# Mutating an antibody Fv against Sm D2

The target is small nuclear ribonucleoprotein Sm D2 from saccharomyceta.

Target sequence: MDAPDYEFSQGPLRLLATAVQQDKKVLVSLRNTHKLVASVKAFDKHCNMVLENVKEFWYDGEDGNKALRERYTAKMFLRGDSVVLVLHHE

Starting Fv, with heavy (HC) and light (LC) chains each numbered sequentially: VH: EVHLVESGGGLVQPGRSLRLSCAASGFTFDDSNMHWVRQAPGKGLEWVSDISIGSLYTGYADSVKGRFTVSRDNAKNSLYLQMNSLRGEDTAIYYCAKSPEIKRGYFDSGLDVWGQGTTVTVSS VL: DIQMTQSPILLSASVGDRVTITCRASQSVDDDVNWYQQRTNGSPRLLIYAASNLQSGVPSRFSGSGSGTDFTLTINSLQPDDEADYYCQQTEDYSVWTFGAGTRLEIK

Predicted complex (target, then binder):
């Protein structure tokens, strides 16, 4: 199934289309409070995404003693319903 | 040529376990979400389980939750289904199926390639 | 879970006929409906995705329509090889995909 040539004029779909076209990384805030910095390979109308070179960040631990944790994933499918916010990242 | 080939089916007694395998070839396995779908004799299709690219998401039908575990090994181009505590109602042909390879850009869904299935019979 | 109700359960028709199979979702699924064909002793084959898009390699006599809760699969100019079971499937709820119970199409 070839990708259709969609014109996206608003919202996160425009941001995702731009990120794919311009090969820009995105910052994604997740409902579980984790953050992702990644390249967007693909997306659909529900903001489901295939991300590449994913750096995941979160804080782990109790108040006052939280440590920043990181995880790398080469490729992942991310469901749009997990997403709170998407921004271009530099 | 794209192929999905299931194996590991057989006749087992209730309460026992089986592990199904699906060998994939002819496409980039890492770029597809993978699924298990079953069909009881004379019945329709029932979605059983899926696993996403990167394995972040796994899903299960209520009828198999807690008993079945899906996994994938991208280095071996293989999808697995561990089936524990098997019951008579698990008797079916089990199909491996894939989403289309997700290429750069915009994508849609569907199960575009299916294997030939492997038969699991759970009987005393 | 989203229920998919297919009708009719059994359909009998002649070569050359135009036939319609319907599928109703228990809640809106937008256009996230796929249709599959399964011939006797065969594996399922994707016909239509996203309600109305024809899968590559599928004859143009197959078409799909609908959105929201009501969906149809239409076969124009029925051929002998179209004798099969047909299933709709919703993919709106990525946590639980569901199929309709199926429609058997018999050729007279």
């Amino acid at each position: 199934m070839d990708a259709p040539d969609y014109e996206f004029s608003q919202g996160p779909l425009r941001l995702l289309a731009t990120a794919v076209q311009q090969d820009k990384k995105v910052l994604v805030s997740l409902r579980n409070t984790h953050k992702l910095v990644a390249s967007v390979k693909a997306f659909d109308k529900h903001c489901n995404m295939v991300l590449e070179n994913v750096k995941e960040f979160w804080y782990d631990g109790e108040d006052g003693n939280k440590a920043l944790r990181e995880r790398y994933t080469a490729k992942m499918f991310l469901r749009g319903d997990s997403v709170v916010l998407v921004l271009h990242h530099e | 040529e794209v192929h999905l080939v299931e194996s590991g089916g057989g006749l087992v007694q209730p309460g026992r376990s089986l592990r199904l395998s699906c060998a994939a070839s002819g496409f980039t396995f890492d770029d597809s979400n993978m699924h298990w779908v079953r069909q009881a004799p004379g019945k329709g299709l029932e979605w059983v389980s899926d696993i996403s690219i990167g394995s972040l998401y796994t899903g299960y039908a209520d009828s198999v939750k807690g008993r079945f575990t899906v996994s994938r090994d991208n280095a071996k181009n293989s999808l697995y289904l561990q089936m524990n505590s098997l019951r008579g109602e698990d008797t079916a042909i089990y199909y491996c199926a894939k989403s289309p390879e997700i290429k750069r850009g915009y994508f849609d869904s569907g199960l575009d390639v299916w294997g030939q299935g492997t038969t699991v019979t759970v009987s005393s | 879970d989203i229920q998919m109700t297919q009708s009719p359960i059994l359909l009998s028709a002649s070569v050359g006929d135009r036939v319609t199979i319907t599928c109703r979702a228990s809640q809106s699924v937008d256009d996230d409906v796929n249709w599959y064909q399964q011939r006797t002793n065969g594996s399922p084959r994707l016909l239509i995705y996203a309600a109305s898009n024809l899968q590559s390699g599928v004859p143009s006599r197959f078409s799909g329509s609908g959105s929201g809760t009501d969906f149809t699969l239409t076969i124009n100019s029925l051929q002998p090889d179209d004798e099969a079971d047909y299933y709709c499937q919703q993919t709106e709820d990525y946590s639980v995909w569901t199929f309709g119970a199926g429609t058997r199409l018999e050729i007279k």

All structures, and all judgements of whether binding rises, falls or holds, are computed rather than measured.

## 1. LC D32->E

The predicted verdict on LC D32->E is unchanged binding. In CDR-L1, aspartate forms a salt bridge with target K45 and a hydrogen bond with target H46. Glutamate preserves both and lies against these residues, while LC D30 also pairs with K45. Either acid appears to suit this loop, and the starting sequence remains the working design.

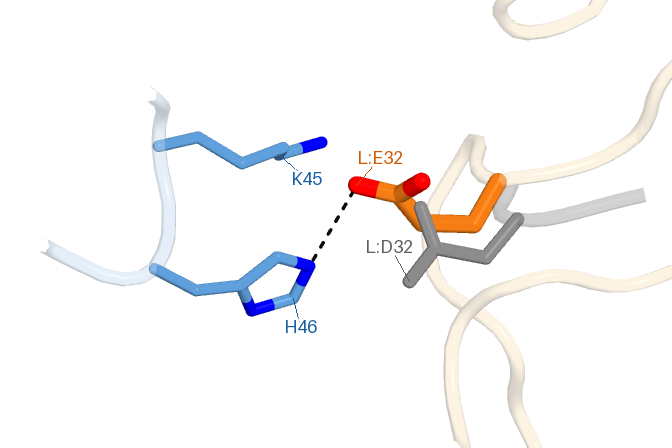
LC D32->E beside target K45 and H46, with the old side chain gray, the new one orange and target residues blue. Throughout, dashed lines are the polar contacts of just the one model drawn; only those that persist from model to model count as bonds in the text.

## 2. HC I53->V

Per the model, HC I53->V probably leaves recognition of the target intact. This CDR-H2 isoleucine rests against target K75 and M76 and makes a main-chain hydrogen bond with F77. The smaller valine gives up only M76, apparently at little cost. Isoleucine stays.

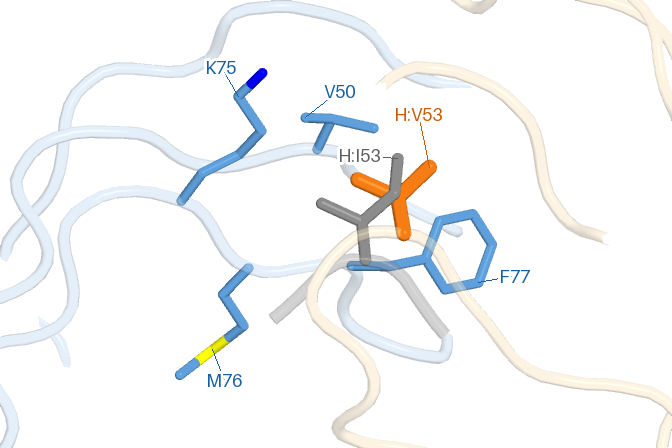
HC I53->V with target V50, K75, M76 and F77.

## 3. LC D32->R

The LC D32->R variant's affinity is estimated to be lower than that of the working design. Arginine keeps the hydrogen bond to target H46 but exchanges the K45 salt bridge for one with D44. Since both acids serve here, the likely problem is a positive charge beside K45. The mutation is dropped.

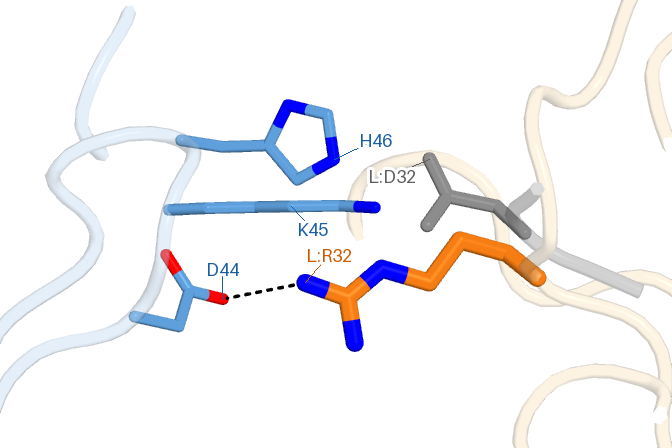
LC D32->R with target D44, K45 and H46.

## 4. HC D31->N

For HC D31->N, the computed verdict is no real change in binding. The CDR-H1 salt bridges to target K41 and K75 become hydrogen bonds, and HC Y106 loses touch with target F8. Neighbouring HC D30 gains a salt bridge to K75, which may compensate for the missing charge. Aspartate is retained.

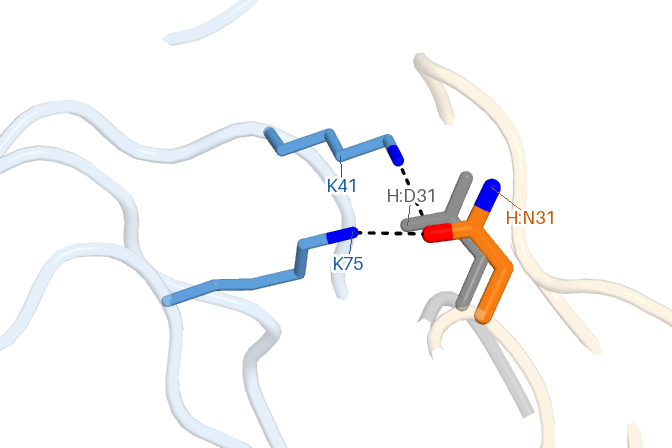
HC D31->N with target K41 and K75.

## 5. LC Y94->V

According to the model, LC Y94->V probably preserves recognition. The CDR-L3 tyrosine lies against target N48, F77 and R79, whereas valine reaches only R79. The ring therefore seems to bring little net benefit, though the working design keeps it at this step.

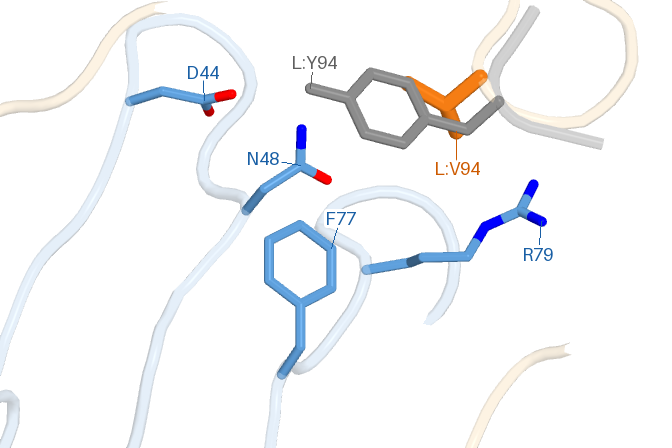
LC Y94->V with target D44, N48, F77 and R79.

## 6. HC Y57->W

With HC Y57->W, estimated affinity is close to that of the working design. In CDR-H2, tyrosine covers target F77, L78 and R79 and hydrogen-bonds to S82 and the R79 backbone. Tryptophan retains only the packing against R79, while HC L56 comes to rest on target M76. An aromatic ring against the arginine may be enough. The mutation is not adopted.

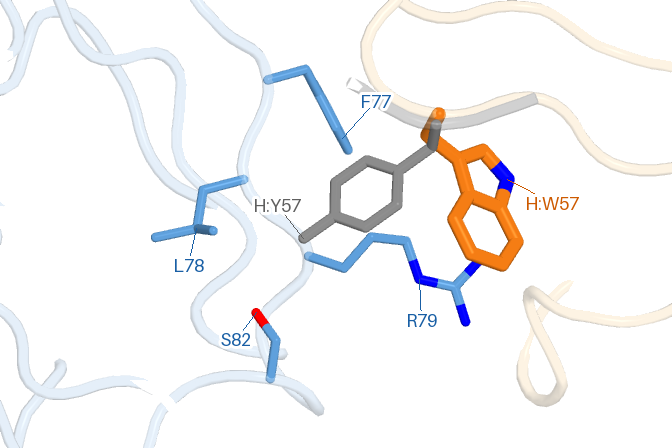
HC Y57->W with target F77, L78, R79 and S82.

## 7. LC Y94->Q

The predicted verdict on LC Y94->Q is improved binding. Tyrosine's packing against target N48, F77 and R79 gives way to glancing contact with H46, N48 and R79, and HC Y106 loses its hydrogen bond to the target K45 backbone. These contacts do not explain the gain. As valine is neutral, removing the ring seems insufficient, and a flexible amide may simply suit these polar surroundings. The mutation enters the working design.

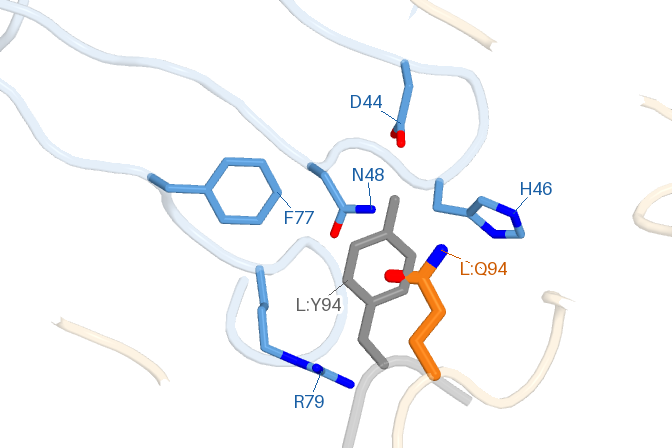
LC Y94->Q with target D44, H46, N48, F77 and R79.

## 8. HC G105->M

Per the model, HC G105->M probably impairs recognition. This CDR-H3 glycine hydrogen-bonds, backbone to backbone, with K41 and F43 of a target strand. Methionine keeps that pairing and adds contact with target A17, V20, Q21 and F43, but HC Y106 comes away from K45. A bulky side chain may strain the closely fitted loop more than the added packing repays. Glycine stays.

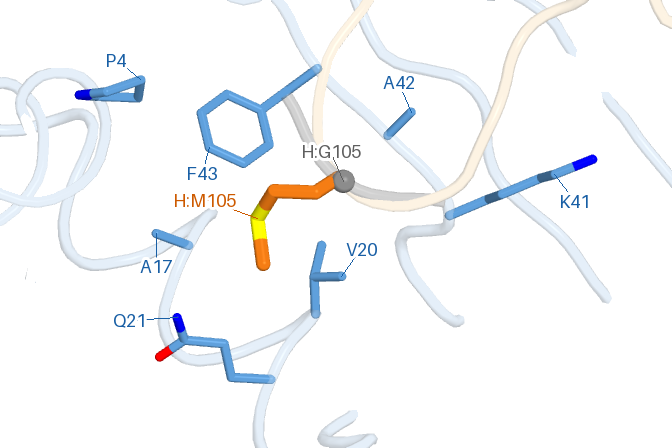
HC G105->M with target P4, A17, V20, Q21, K41, A42 and F43.

## 9. HC I53->L

The HC I53->L variant's affinity is estimated to exceed that of the working design. Isoleucine by now rests only against target K75, whereas leucine meets the F77 ring. Elsewhere, HC R104 settles against target K41 and LC Q94 gains a hydrogen bond to target N48. Isoleucine and valine both branch next to the backbone, and leucine's more distant branch may fit F77 better. Leucine is carried forward.

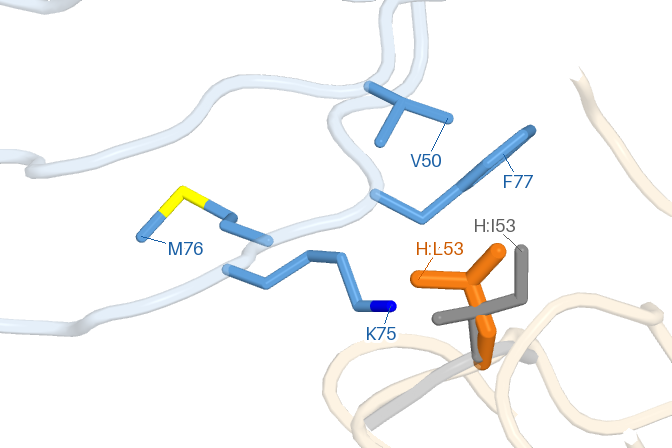
HC I53->L with target V50, K75, M76 and F77.

## 10. HC R104->T

On HC R104->T, the computed verdict is reduced binding. The CDR-H3 arginine lies along target V20 and K41, hydrogen-bonds to the V20 backbone and forms a salt bridge with D23. Threonine only grazes target D2, V20 and K41. It presumably lacks the reach and charge to engage this helix-side patch, and arginine is kept.

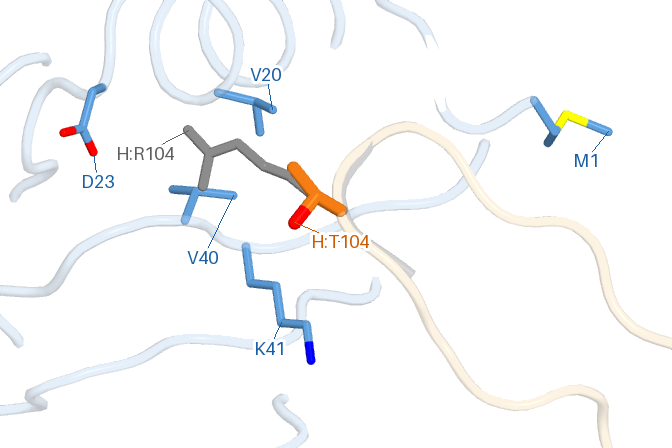
HC R104->T with target M1, V20, D23, V40 and K41.

## 11. HC L56->D

The model suggests that HC L56->D enhances recognition. This CDR-H2 leucine touches target M76, while aspartate contacts both M76 and F77 and hydrogen-bonds to the F77 backbone. HC D30 gains a backbone hydrogen bond to target K75. HC Y57 leaves target F77 and L78 and trades its bond to the R79 backbone for one to the side chain.

An exposed strand backbone offers polar groups that a leucine side chain cannot satisfy, which may account for the gain. Aspartate joins the working design.

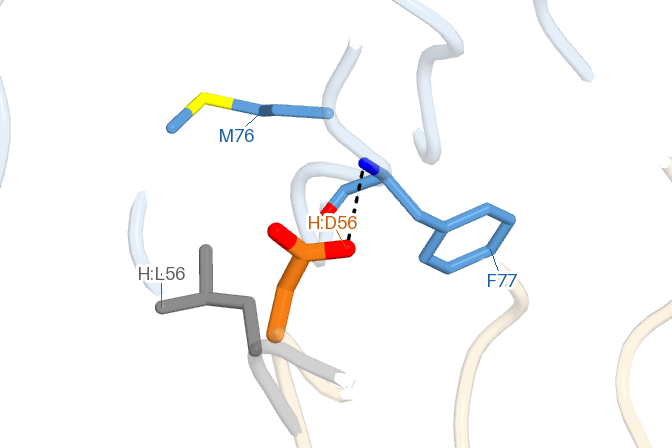
HC L56->D with target M76 and F77.

## 12. LC S95->R

Estimated affinity for the LC S95->R variant is about that of the working design. Both serine and arginine merely brush target R79 from CDR-L3, and the added charge finds no steady partner. The position appears peripheral, and serine remains.

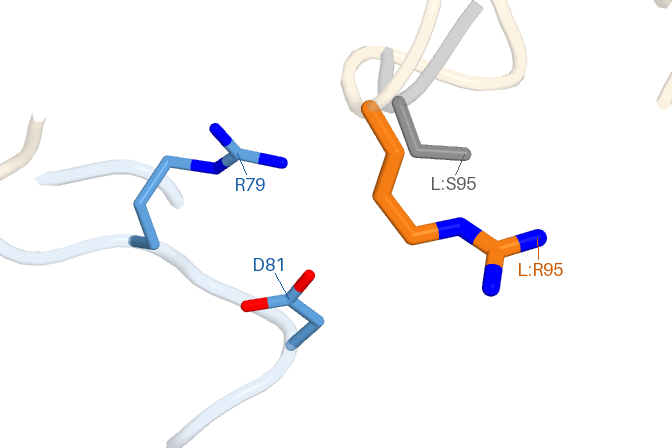
LC S95->R with target R79 and D81.

## 13. HC Y106->I

The predicted verdict on HC Y106->I is unchanged binding. This CDR-H3 tyrosine spreads across target Y6, F8, F43, D44 and K45, while isoleucine meets only A3 and F43. The shared hydrophobic contact with F43 may be the part that matters. Tyrosine is retained.

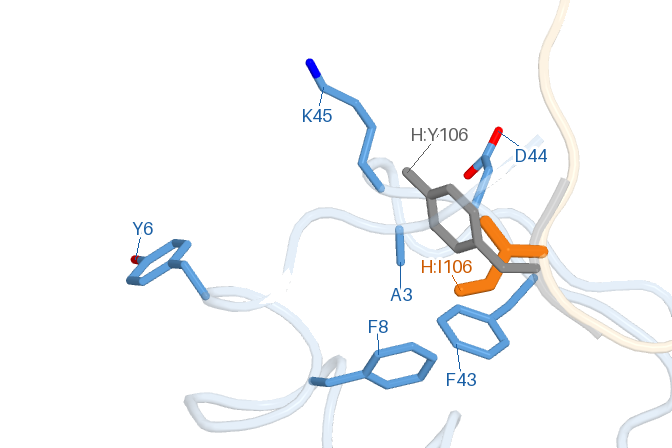
HC Y106->I with target A3, Y6, F8, F43, D44 and K45.

## 14. HC D30->N

Per the model, HC D30->N probably leaves recognition as it is. The backbone of this CDR-H1 aspartate hydrogen-bonds to target K75, which asparagine only skims. The bond seems dispensable, perhaps because HC D31 still offers a nearby negative charge. The working design is unaltered.

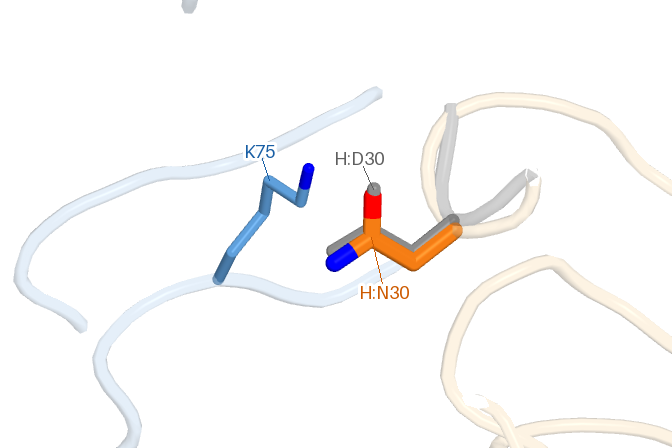
HC D30->N with target K75.

## 15. LC D31->Y

The LC D31->Y variant's affinity is estimated to be similar to the working design's. A CDR-L1 salt bridge to target K45 is replaced by ring packing against P4 and K45. That packing may offset the loss, particularly as LC D32 remains available to the lysine. The mutation is set aside.

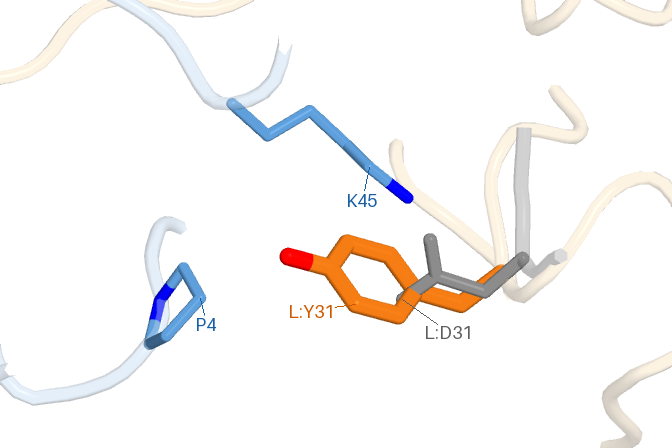
LC D31->Y with target P4 and K45.

## 16. HC S109->G

For HC S109->G, the computed verdict is stronger binding. Neither residue makes lasting contact with the target, so contacts offer no explanation. Glycine permits backbone angles that are unfavorable for serine and might let CDR-H3 adopt its bound shape more easily. The mutation is kept.

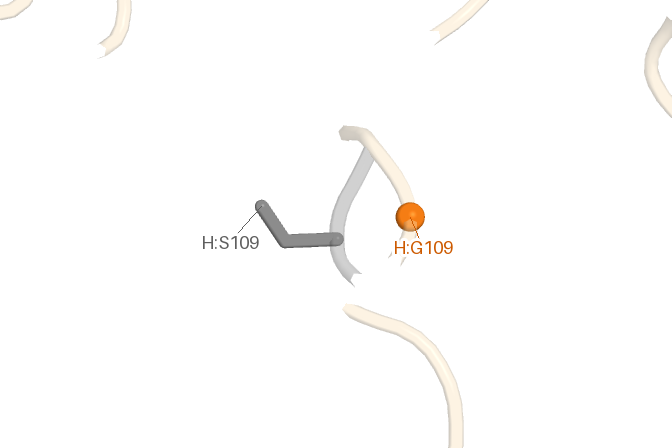
HC S109->G, with no target residue near enough to be drawn.

## The final design and the target's preferences

The best design combines HC I53->L, HC L56->D, HC S109->G and LC Y94->Q. It is predicted to bind far better than the starting Fv, and its interface is modelled with confidence.

Final sequence: VH: EVHLVESGGGLVQPGRSLRLSCAASGFTFDDSNMHWVRQAPGKGLEWVSDISLGSDYTGYADSVKGRFTVSRDNAKNSLYLQMNSLRGEDTAIYYCAKSPEIKRGYFDGGLDVWGQGTTVTVSS VL: DIQMTQSPILLSASVGDRVTITCRASQSVDDDVNWYQQRTNGSPRLLIYAASNLQSGVPSRFSGSGSGTDFTLTINSLQPDDEADYYCQQTEDQSVWTFGAGTRLEIK

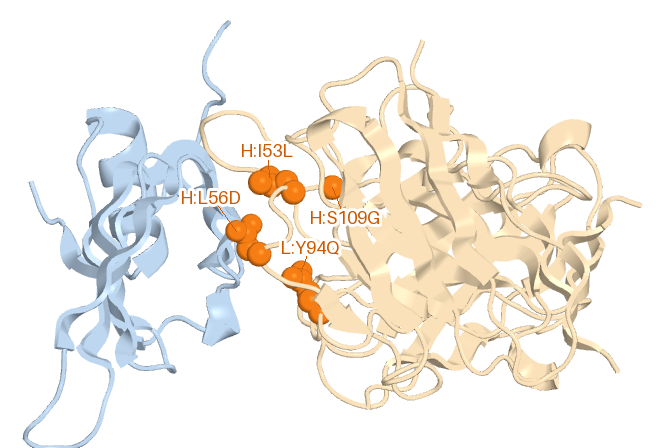
The whole final complex, with the target pale blue, the binder pale orange and side chains that differ from the start as orange spheres.

In the predictions, CDR-H3 anchors the interface by pairing the backbones of HC G105 and F107 with the target strand at K41 and F43. They favor glycine at HC 105, the long arginine at HC 104 against target V20 and K41, and glycine at the non-contacting HC 109. HC 106 accepts either tyrosine or isoleucine against target F43.

Target F77 is the hydrophobic centre, surrounded by HC N33, S52, L53, I102 and F107, of which only position 53 is varied here. Leucine is favored there, along with aspartate at HC 56 to bond with the F77 backbone. Beside target R79, either tested aromatic serves at HC 57. Glutamine is preferred at LC 94, where it ultimately hydrogen-bonds to target N48 and R79.

Around this centre, acids at HC 30 and 31 meet target K75 and K41, and acids at LC 31 and 32 meet K45. Single uncharged replacements are tolerated at HC 30, HC 31 and LC 31, and either acid works at LC 32. The predictions argue against a positive charge at LC 32, a short side chain at HC 104 and bulk at HC 105, even where that bulk adds contact.